Substitutions in a Minibinder Against a Colletotrichum SRPBCC Domain-Containing Protein

The target was an SRPBCC domain-containing protein from Colletotrichum.

Target sequence: MVFSNSVSAEIEIKASPADVRSVFLDFQRYKDWSQGWTLTPMEAGKNPSDLKDGDQIQAKMKDMTFKPVIKENTSDALHWVGSLPGIFTGRHQFYFKPSDVNPGGTRFVQAEDFSGLFAFLMAPGWSFRDKTLAGWNEFNADLKKEVERRPL

Starting binder sequence: NIIRDILMALLRAAKRLRARAKEAIKKTSDGDAKDDLTILYLLAKSLVDSLKRMIREVDRANGRTSDDIGA

A model of the two together, with the target as the first chain:
């Protein structure tokens, strides 16, 4: 039997959605502000803003390295799918939503839909879910700090 | 306790998977395969840790120690 679970984390950033997305897509700068994240388009010289459905990136997120396929890259969202087919598949989602709390700000959402034999590890109560959320909350906080540090 | 017996069987299987994934990583020089095996190893390791916790909870509820679950 195959399992499915969804996990999300979000943070308020005091900068416009376009500004947050611009910092997020500046993959080459991640070494300057993120802890353990490296994102690299597989096509040499590819500008991350030009990534589209079917393009592949290499993603290193803490101890895990994989090569997901981009599914959406718009002003509102970036999605990718990474997988060990049948075993553990994730549709990873980033959203750059206008904030309802801070005028002119962003509600940045990181989420993933998991499926496959091991997707039950992403249900509430499992340590793999907790570790994943901790890593996402760390990344989200680092992104917030970097975006809010930059001059307008 | 049938729940505990099921958890122990799953724990033994998860430990085998963890061990096999770890050995396969050592034998693999291909970077993509090594990355995939590392993910599988981390999933198996997390499953082992979670099953041990569940067995300890069952044992605590029944006044039993968990001396037989190992590393």
């Amino acid at each position: 039997m195959v399992f499915s679970n969804s996990v999300s984390a979000e943070i308020e950033i005091k900068a416009s959605p376009a500004d947050v997305r611009s910092v997020f897509l500046d993959f080459q700068r991640y070494k300057d502000w993120s802890q353990g994240w490296t994102l690299t388009p597989m096509e040499a010289g590819k500008n991350p803003s030009d990534l589209k459905d079917g393009d592949q990136i290499q993603a290193k997120m803490k101890d895990m390295t994989f090569k997901p396929v981009i599914k959406e890259n718009t002003s509102d969202a970036l999605h990718w799918v990474g997988s060990l087919p049948g075993i553990f598949t994730g549709r990873h989602q980033f959203y750059f939503k206008p904030s309802d709390v801070n005028p002119g700000g962003t509600r940045f959402v990181q989420a993933e839909d998991f499926s496959g034999l091991f997707a039950f590890l992403m249900a509430p109560g499992w340590s793999f879910r907790d570790k994943t959320l901790a890593g996402w909350n760390e990344f989200n906080a680092d992104l917030k700090k970097e975006v809010e540090r930059r001059p307008l | 306790n049938i729940i505990r017996d099921i958890l122990m069987a799953l724990l033994r299987a998860a430990k085998r998977l963890r061990a096999r994934a770890k050995e396969a990583i050592k034998k693999t020089s291909d970077g993509d395969a090594k990355d995939d095996l590392t993910i599988l190893y981390l999933l198996a390791k997390s499953l082992v840790d979670s099953l041990k916790r569940m067995i300890r909870e069952v044992d605590r509820a029944n006044g039993r120690t968990s001396d037989d679950i190992g590393a």

All structures and binding effects described here were predicted computationally rather than measured.

The first mutant changed binder Leu47 to Glu, which was predicted to make it bind far more weakly than the starting design, the initial incumbent. Leu47, on the second helix, had packed against target Phe120 and Trp126. The mutant could not be placed reliably, probably because a carboxylate is costly to bury against aromatic rings.

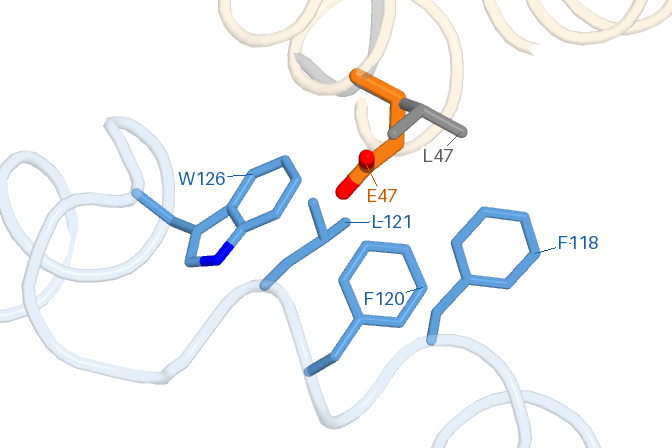
Leu47 to Glu, overlaid on the earlier pose near Phe120 and Trp126, with the old side chain gray, the new one orange and target residues blue. Only one of the repeated predictions is pictured each time, with dashes for its possible hydrogen bonds; some don't hold up in repeat predictions, and the text doesn't count them.

The predicted outcome of Leu43 to Arg was a large loss of binding. This leucine had nestled among target Phe88, Phe118, Leu121 and Phe128, a hydrophobic pocket that seemed ill suited to a long, charged side chain. No dependable pose emerged.

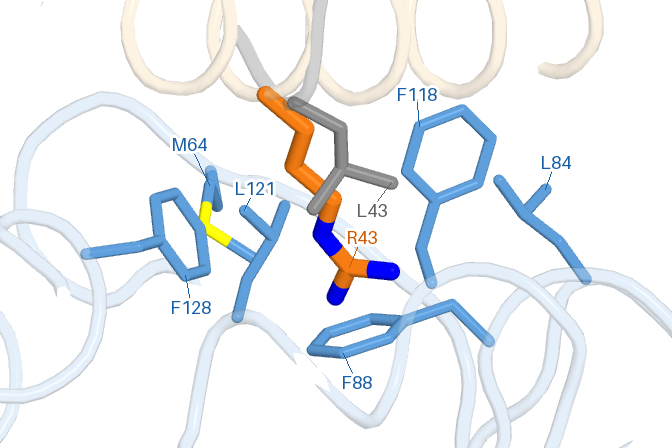
Leu43 to Arg, overlaid on the earlier pose among target Phe88, Phe118, Leu121 and Phe128.

Given Ser50 to Lys, the binder was predicted to bind less well. The serine had rested against target Trp126 and hydrogen-bonded to Ser127. The mutant's placement was uncertain, but lysine may have been too long to preserve that close polar contact.

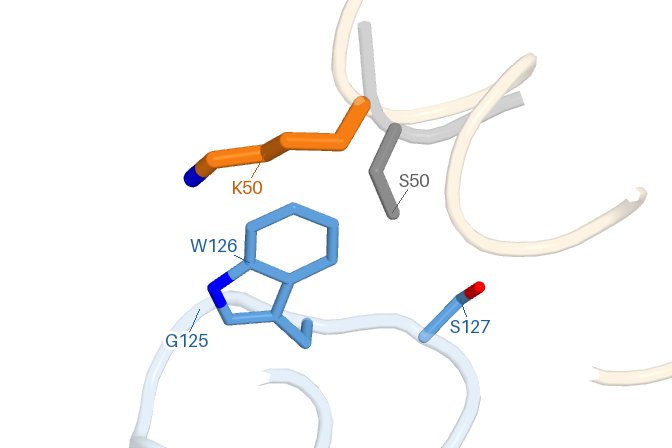
Ser50 to Lys beside target Gly125, Trp126 and Ser127.

With Ile39 to Leu, the binder was expected to bind about as tightly as the incumbent. Leucine kept the packing on target Met64 and Leu84 and also reached Phe88. The two similarly sized aliphatic residues appeared interchangeable, and Ile39 stayed.

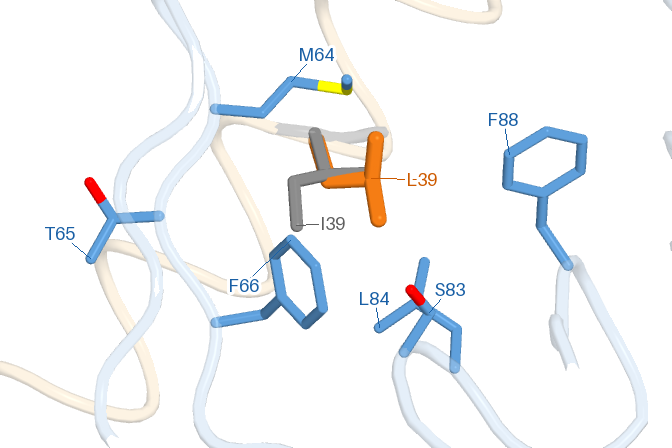
Ile39 to Leu near target Met64, Leu84 and Phe88.

With Leu42 to His, the modelled binder bound less avidly. Histidine still lay against target Asp63, as leucine had, and added Met64, while binder Ile39 gained contact with target Phe66. These additions did not explain the decline, although a polar ring may have suited the site less well.

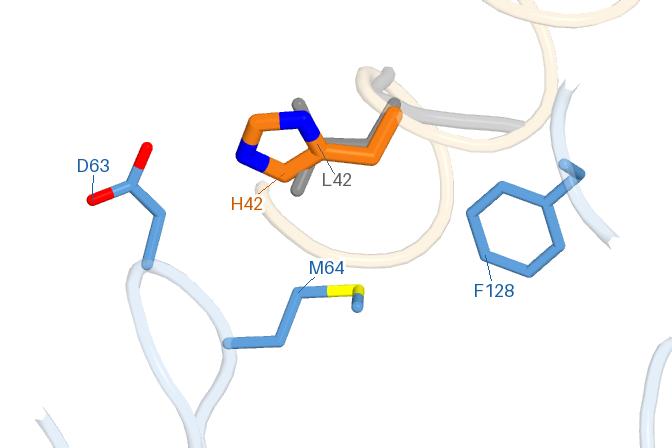
Leu42 to His near target Asp63 and Met64.

The next mutant combined Asp35 to Gln with Met54 to Trp, and the prediction was sharply reduced binding. Asp35 had packed on target Thr65, and Met54 on target Trp126, toward opposite ends of the interface. With no trustworthy pose and both residues changed together, the loss could not be assigned to either.

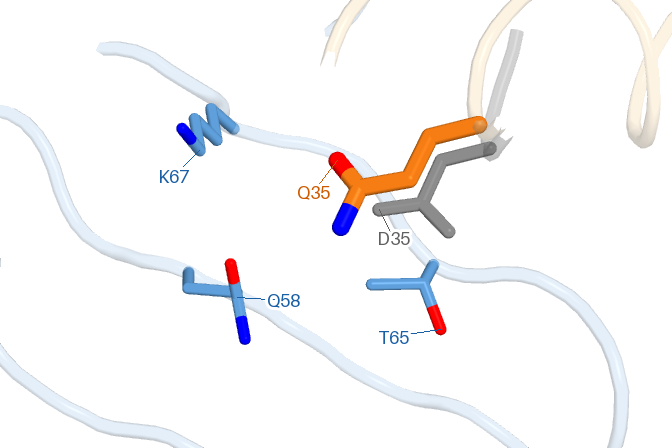
Asp35 to Gln near target Gln58, Thr65 and Lys67.

As a binder, the Leu43 to His mutant was predicted to be far inferior to the incumbent. No convincing arrangement replaced leucine's contacts with target Phe88, Phe118, Leu121 and Phe128. A flat, polar imidazole presumably matched neither the shape nor the chemistry of the pocket.

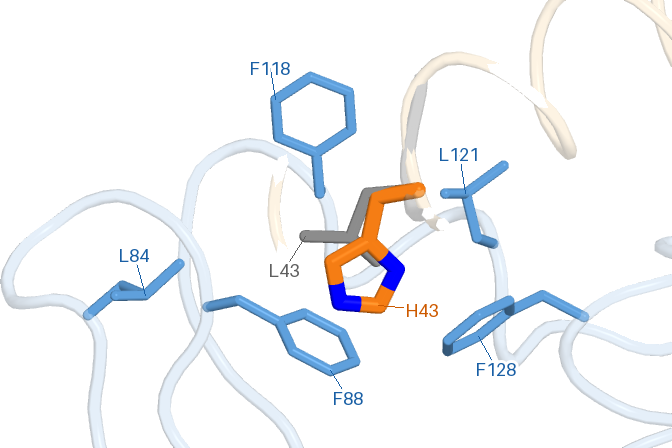
Leu43 to His, overlaid on the earlier pose among target Phe88, Phe118, Leu121 and Phe128.

For Leu42 to Asp, the computed result was a steep drop in binding, and the complex could not be modelled with confidence. Leucine had lain against target Asp63, so the substitution probably brought like charges together while removing nonpolar surface.

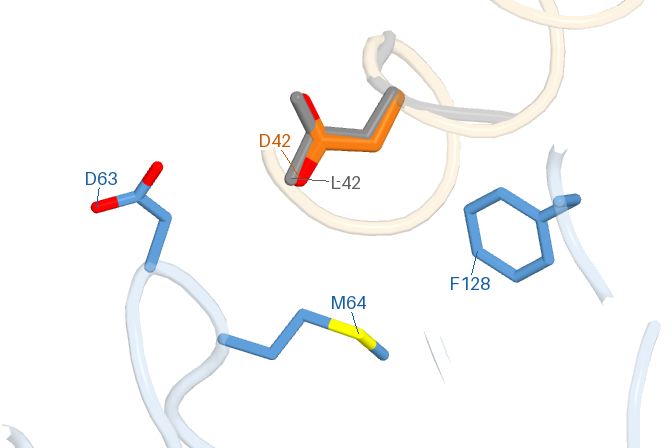
Leu42 to Asp near target Asp63, Met64 and Phe128.

Given Ala13 to Ile, the binder was predicted to bind better. Neither residue at this first-helix position touched the target consistently, so the contacts offered no explanation. The larger hydrophobic side chain may have steadied the binder's own fold. This mutant became the incumbent.

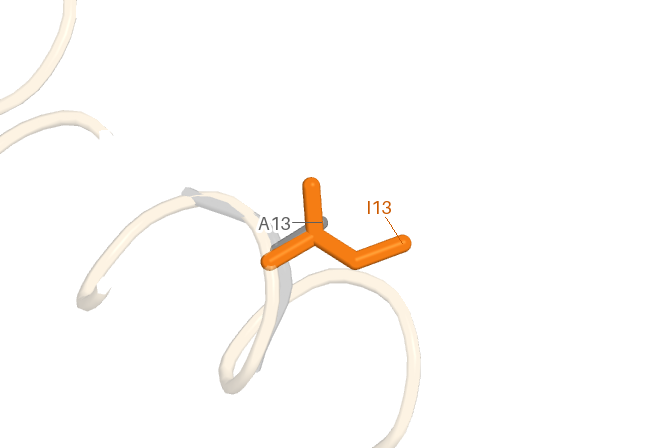
Ala13 to Ile, with no target residue close enough to be drawn.

With Ile39 to Ser, binding was expected to be much weaker. Isoleucine had covered target Met64 and Leu84, whereas the mutant found no reliable pose. Since leucine had been tolerated, the position appeared to need nonpolar bulk that a small hydroxyl side chain could not supply.

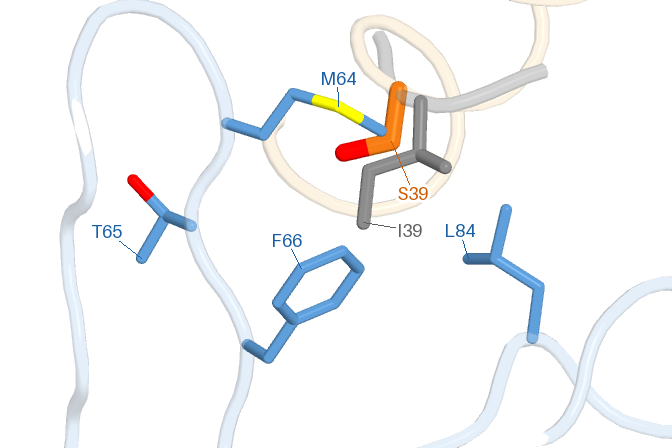
Ile39 to Ser near target Met64, Phe66 and Leu84.

With Leu43 to Phe, the modelled binder bound far less avidly, and its position on the target was unresolved. Hydrophobicity alone was apparently insufficient: the rigid ring may have been too large for the space leucine filled between target Phe88, Phe118, Leu121 and Phe128.

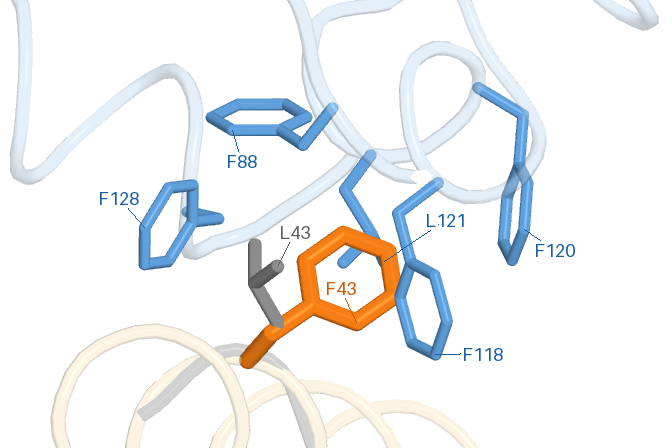
Leu43 to Phe, overlaid on the earlier pose among target Phe88, Phe118, Leu121 and Phe128.

For Asp36 to Asn, the prediction was enhanced binding. Both residues packed on target Leu84, and the only contact change was the loss of a hydrogen bond from binder Ser46 to target Ser127, which did not account for the gain. A neutral amide was plausibly easier than a carboxylate to hold against leucine. Asn36 joined Ile13 in the incumbent.

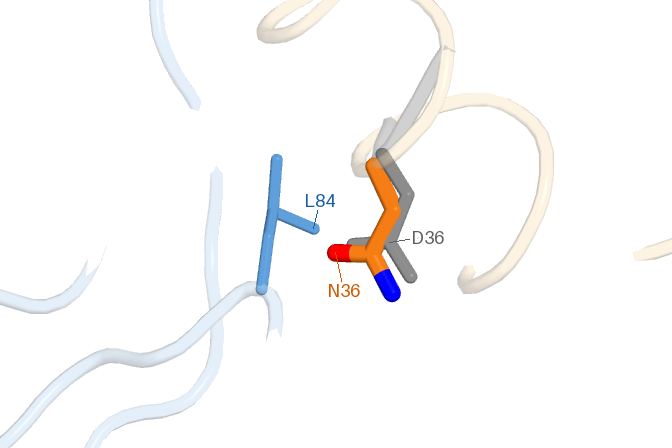
Asp36 to Asn beside target Leu84.

In computed binding, Asp32 to Tyr left the binder far weaker than the incumbent. Aspartate had both packed against target Lys67 and formed a salt bridge with it. Tyrosine retained only the packing, suggesting that the charge pairing mattered.

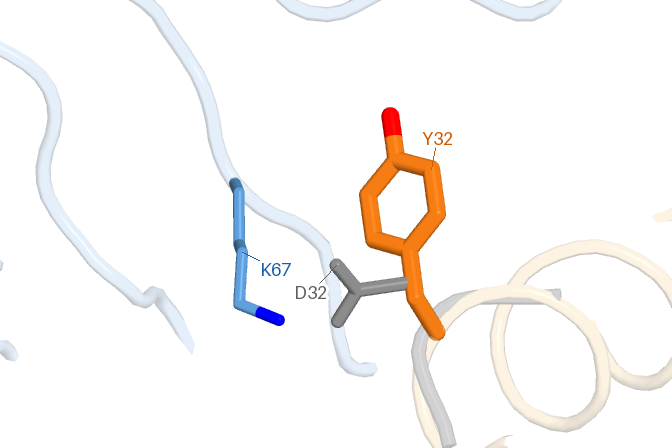
Asp32 to Tyr beside target Lys67.

The predicted outcome of Ile13 to Arg was a loss of binding. Arginine, like isoleucine, made no lasting contact with the target. The effect was therefore probably indirect, consistent with a preference for hydrophobic packing within the binder at this position.

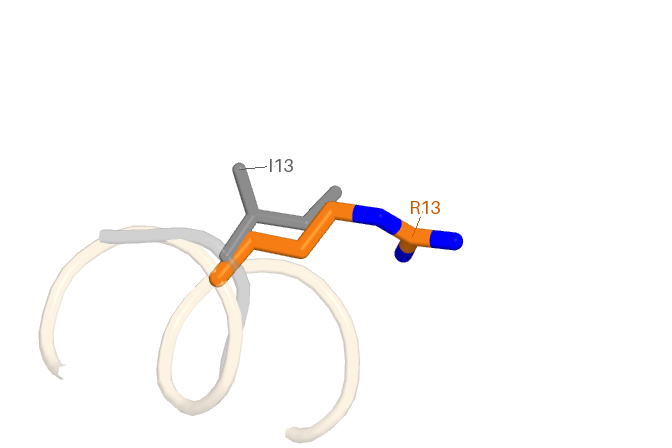
Ile13 to Arg, with no target residue close enough to be drawn.

Given Lys27 to Arg, the binder was predicted to bind much as before. The substitution conserved a positive charge on the first helix, where neither side chain engaged the target steadily. Lys27 was retained.

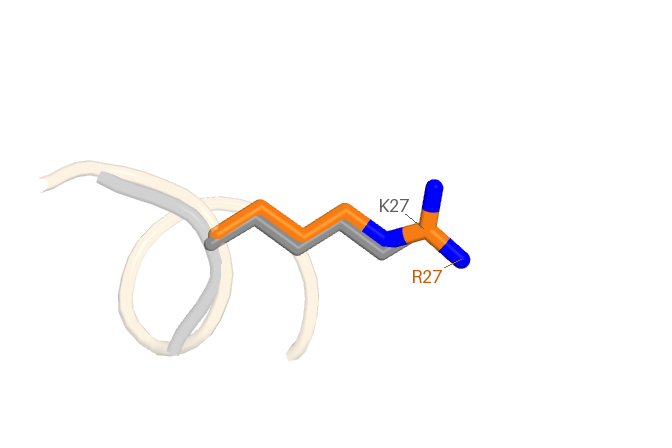
Lys27 to Arg, with no target residue close enough to be drawn.

With Leu43 to Lys, the binder was expected to bind far less tightly, and no credible pose was obtained. As with arginine, the likely cost was a charge driven into the pocket of target Phe88, Phe118, Leu121 and Phe128, which offered no acidic partner.

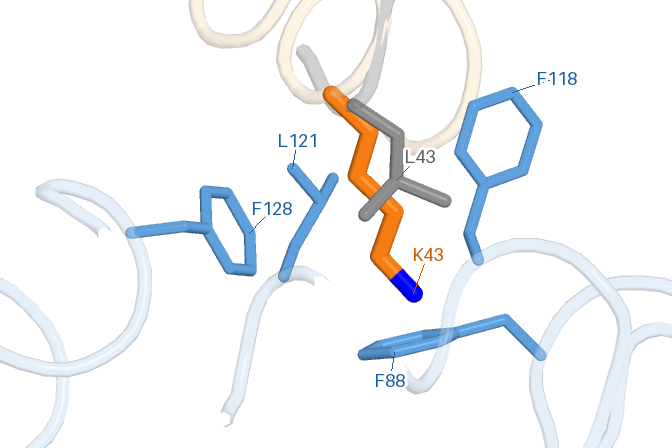
Leu43 to Lys, overlaid on the earlier pose among target Phe88, Phe118, Leu121 and Phe128.

With Asp32 to Ser and Met54 to Glu together, the modelled binder bound less avidly. Serine hydrogen-bonded to target Lys67 in place of the salt bridge, and glutamate gave up methionine's packing on target Trp126. Either change could have been responsible, and their effects were not separated.

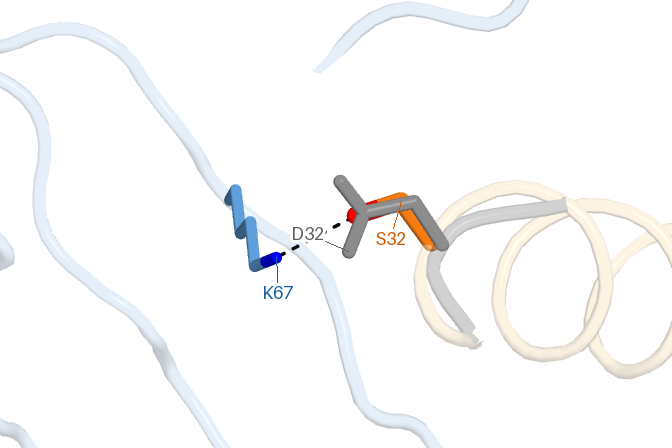
Asp32 to Ser beside target Lys67.

For Leu43 to Val, the prediction was greatly reduced binding. Valine reached target Phe118 and Phe128 but no longer Phe88 or Leu121. Binder Leu17 also lost target Phe118, and binder Leu47 lost Phe120. New hydrogen bonds from binder Ser46 and Ser50 to the target backbone, and a salt bridge from binder Asp49 to target Lys131, apparently could not compensate for an underfilled pocket.

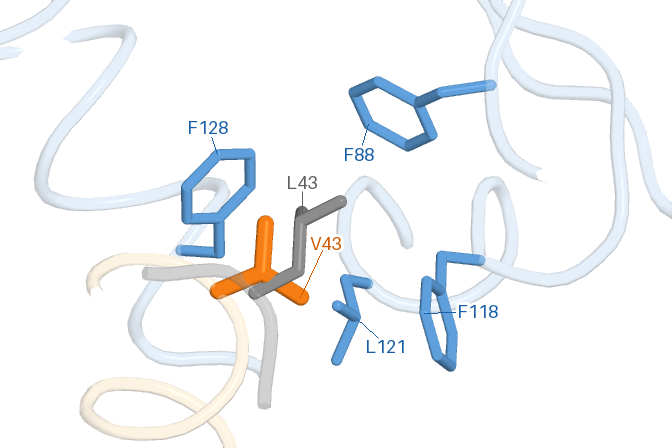
Leu43 to Val among target Phe88, Phe118, Leu121 and Phe128.

Ser50 to Asp, combined with Ala71 to Pro, was predicted to make the binder superior to the incumbent. Aspartate kept serine's packing on target Trp126 and hydrogen bond to Ser127, while also packing on Ser127 and bonding to its backbone. Binder Ser46 gained hydrogen bonds to target Ser127 and the Phe128 backbone, and binder Arg53 gained one to the Gly125 backbone. A short carboxylate, unlike lysine, may have suited the hydrogen-bond donors where this target loop enters a helix. Neither residue at terminal position 71 contacted the target steadily, but the substitutions were not tested apart, so the credit remained uncertain. Both were carried forward.

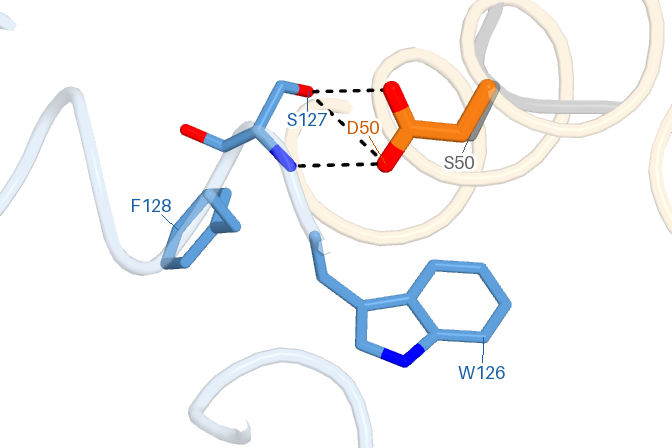
Ser50 to Asp beside target Trp126, Ser127 and Phe128.

The best design thus carried Ala13 to Ile, Asp36 to Asn, Ser50 to Asp and Ala71 to Pro. It was predicted to bind far better than the starting design, with a confidently modelled interface.

Final binder sequence: NIIRDILMALLRIAKRLRARAKEAIKKTSDGDAKDNLTILYLLAKSLVDDLKRMIREVDRANGRTSDDIGP

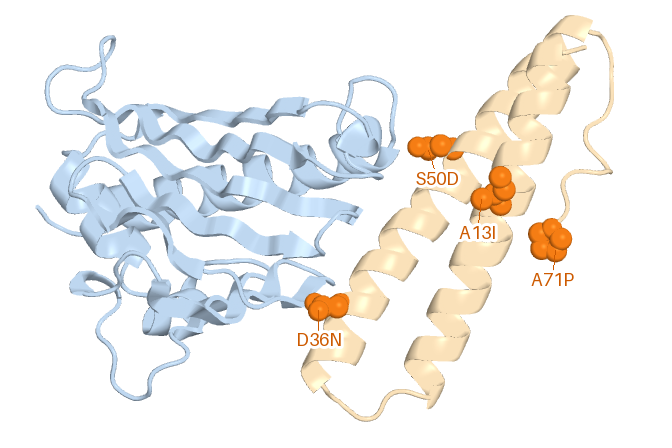
The final complex, with the target pale blue, the binder pale orange and side chains that differ from the start shown as orange spheres.

Overall, the predictions favored a binder whose second helix laid well-fitted aliphatic side chains on the target's hydrophobic surface. Binder position 43 called for leucine among target Phe88, Phe118, Leu121 and Phe128, as the smaller, aromatic and charged replacements all fared far worse. Position 39 accepted isoleucine or leucine against target Met64 and Leu84, but not serine. Leucine was preferred to glutamate at 47, against target Phe120 and Trp126, and to histidine or especially aspartate at 42, beside target Asp63.

Around this core, the predictions favored aspartate at binder position 32 to pair with target Lys67, neutral asparagine at 36 against target Leu84, and a short hydrogen-bonding residue at 50 facing target Ser127, with aspartate supported only alongside Pro71. Retaining Met54 against target Trp126 seemed prudent, although it was never changed alone. Away from the interface, isoleucine was preferred at binder position 13. The changes to avoid were those that buried charge in the hydrophobic surface, misfitted the central pocket or removed the salt bridge, and added contacts alone did not ensure stronger predicted binding.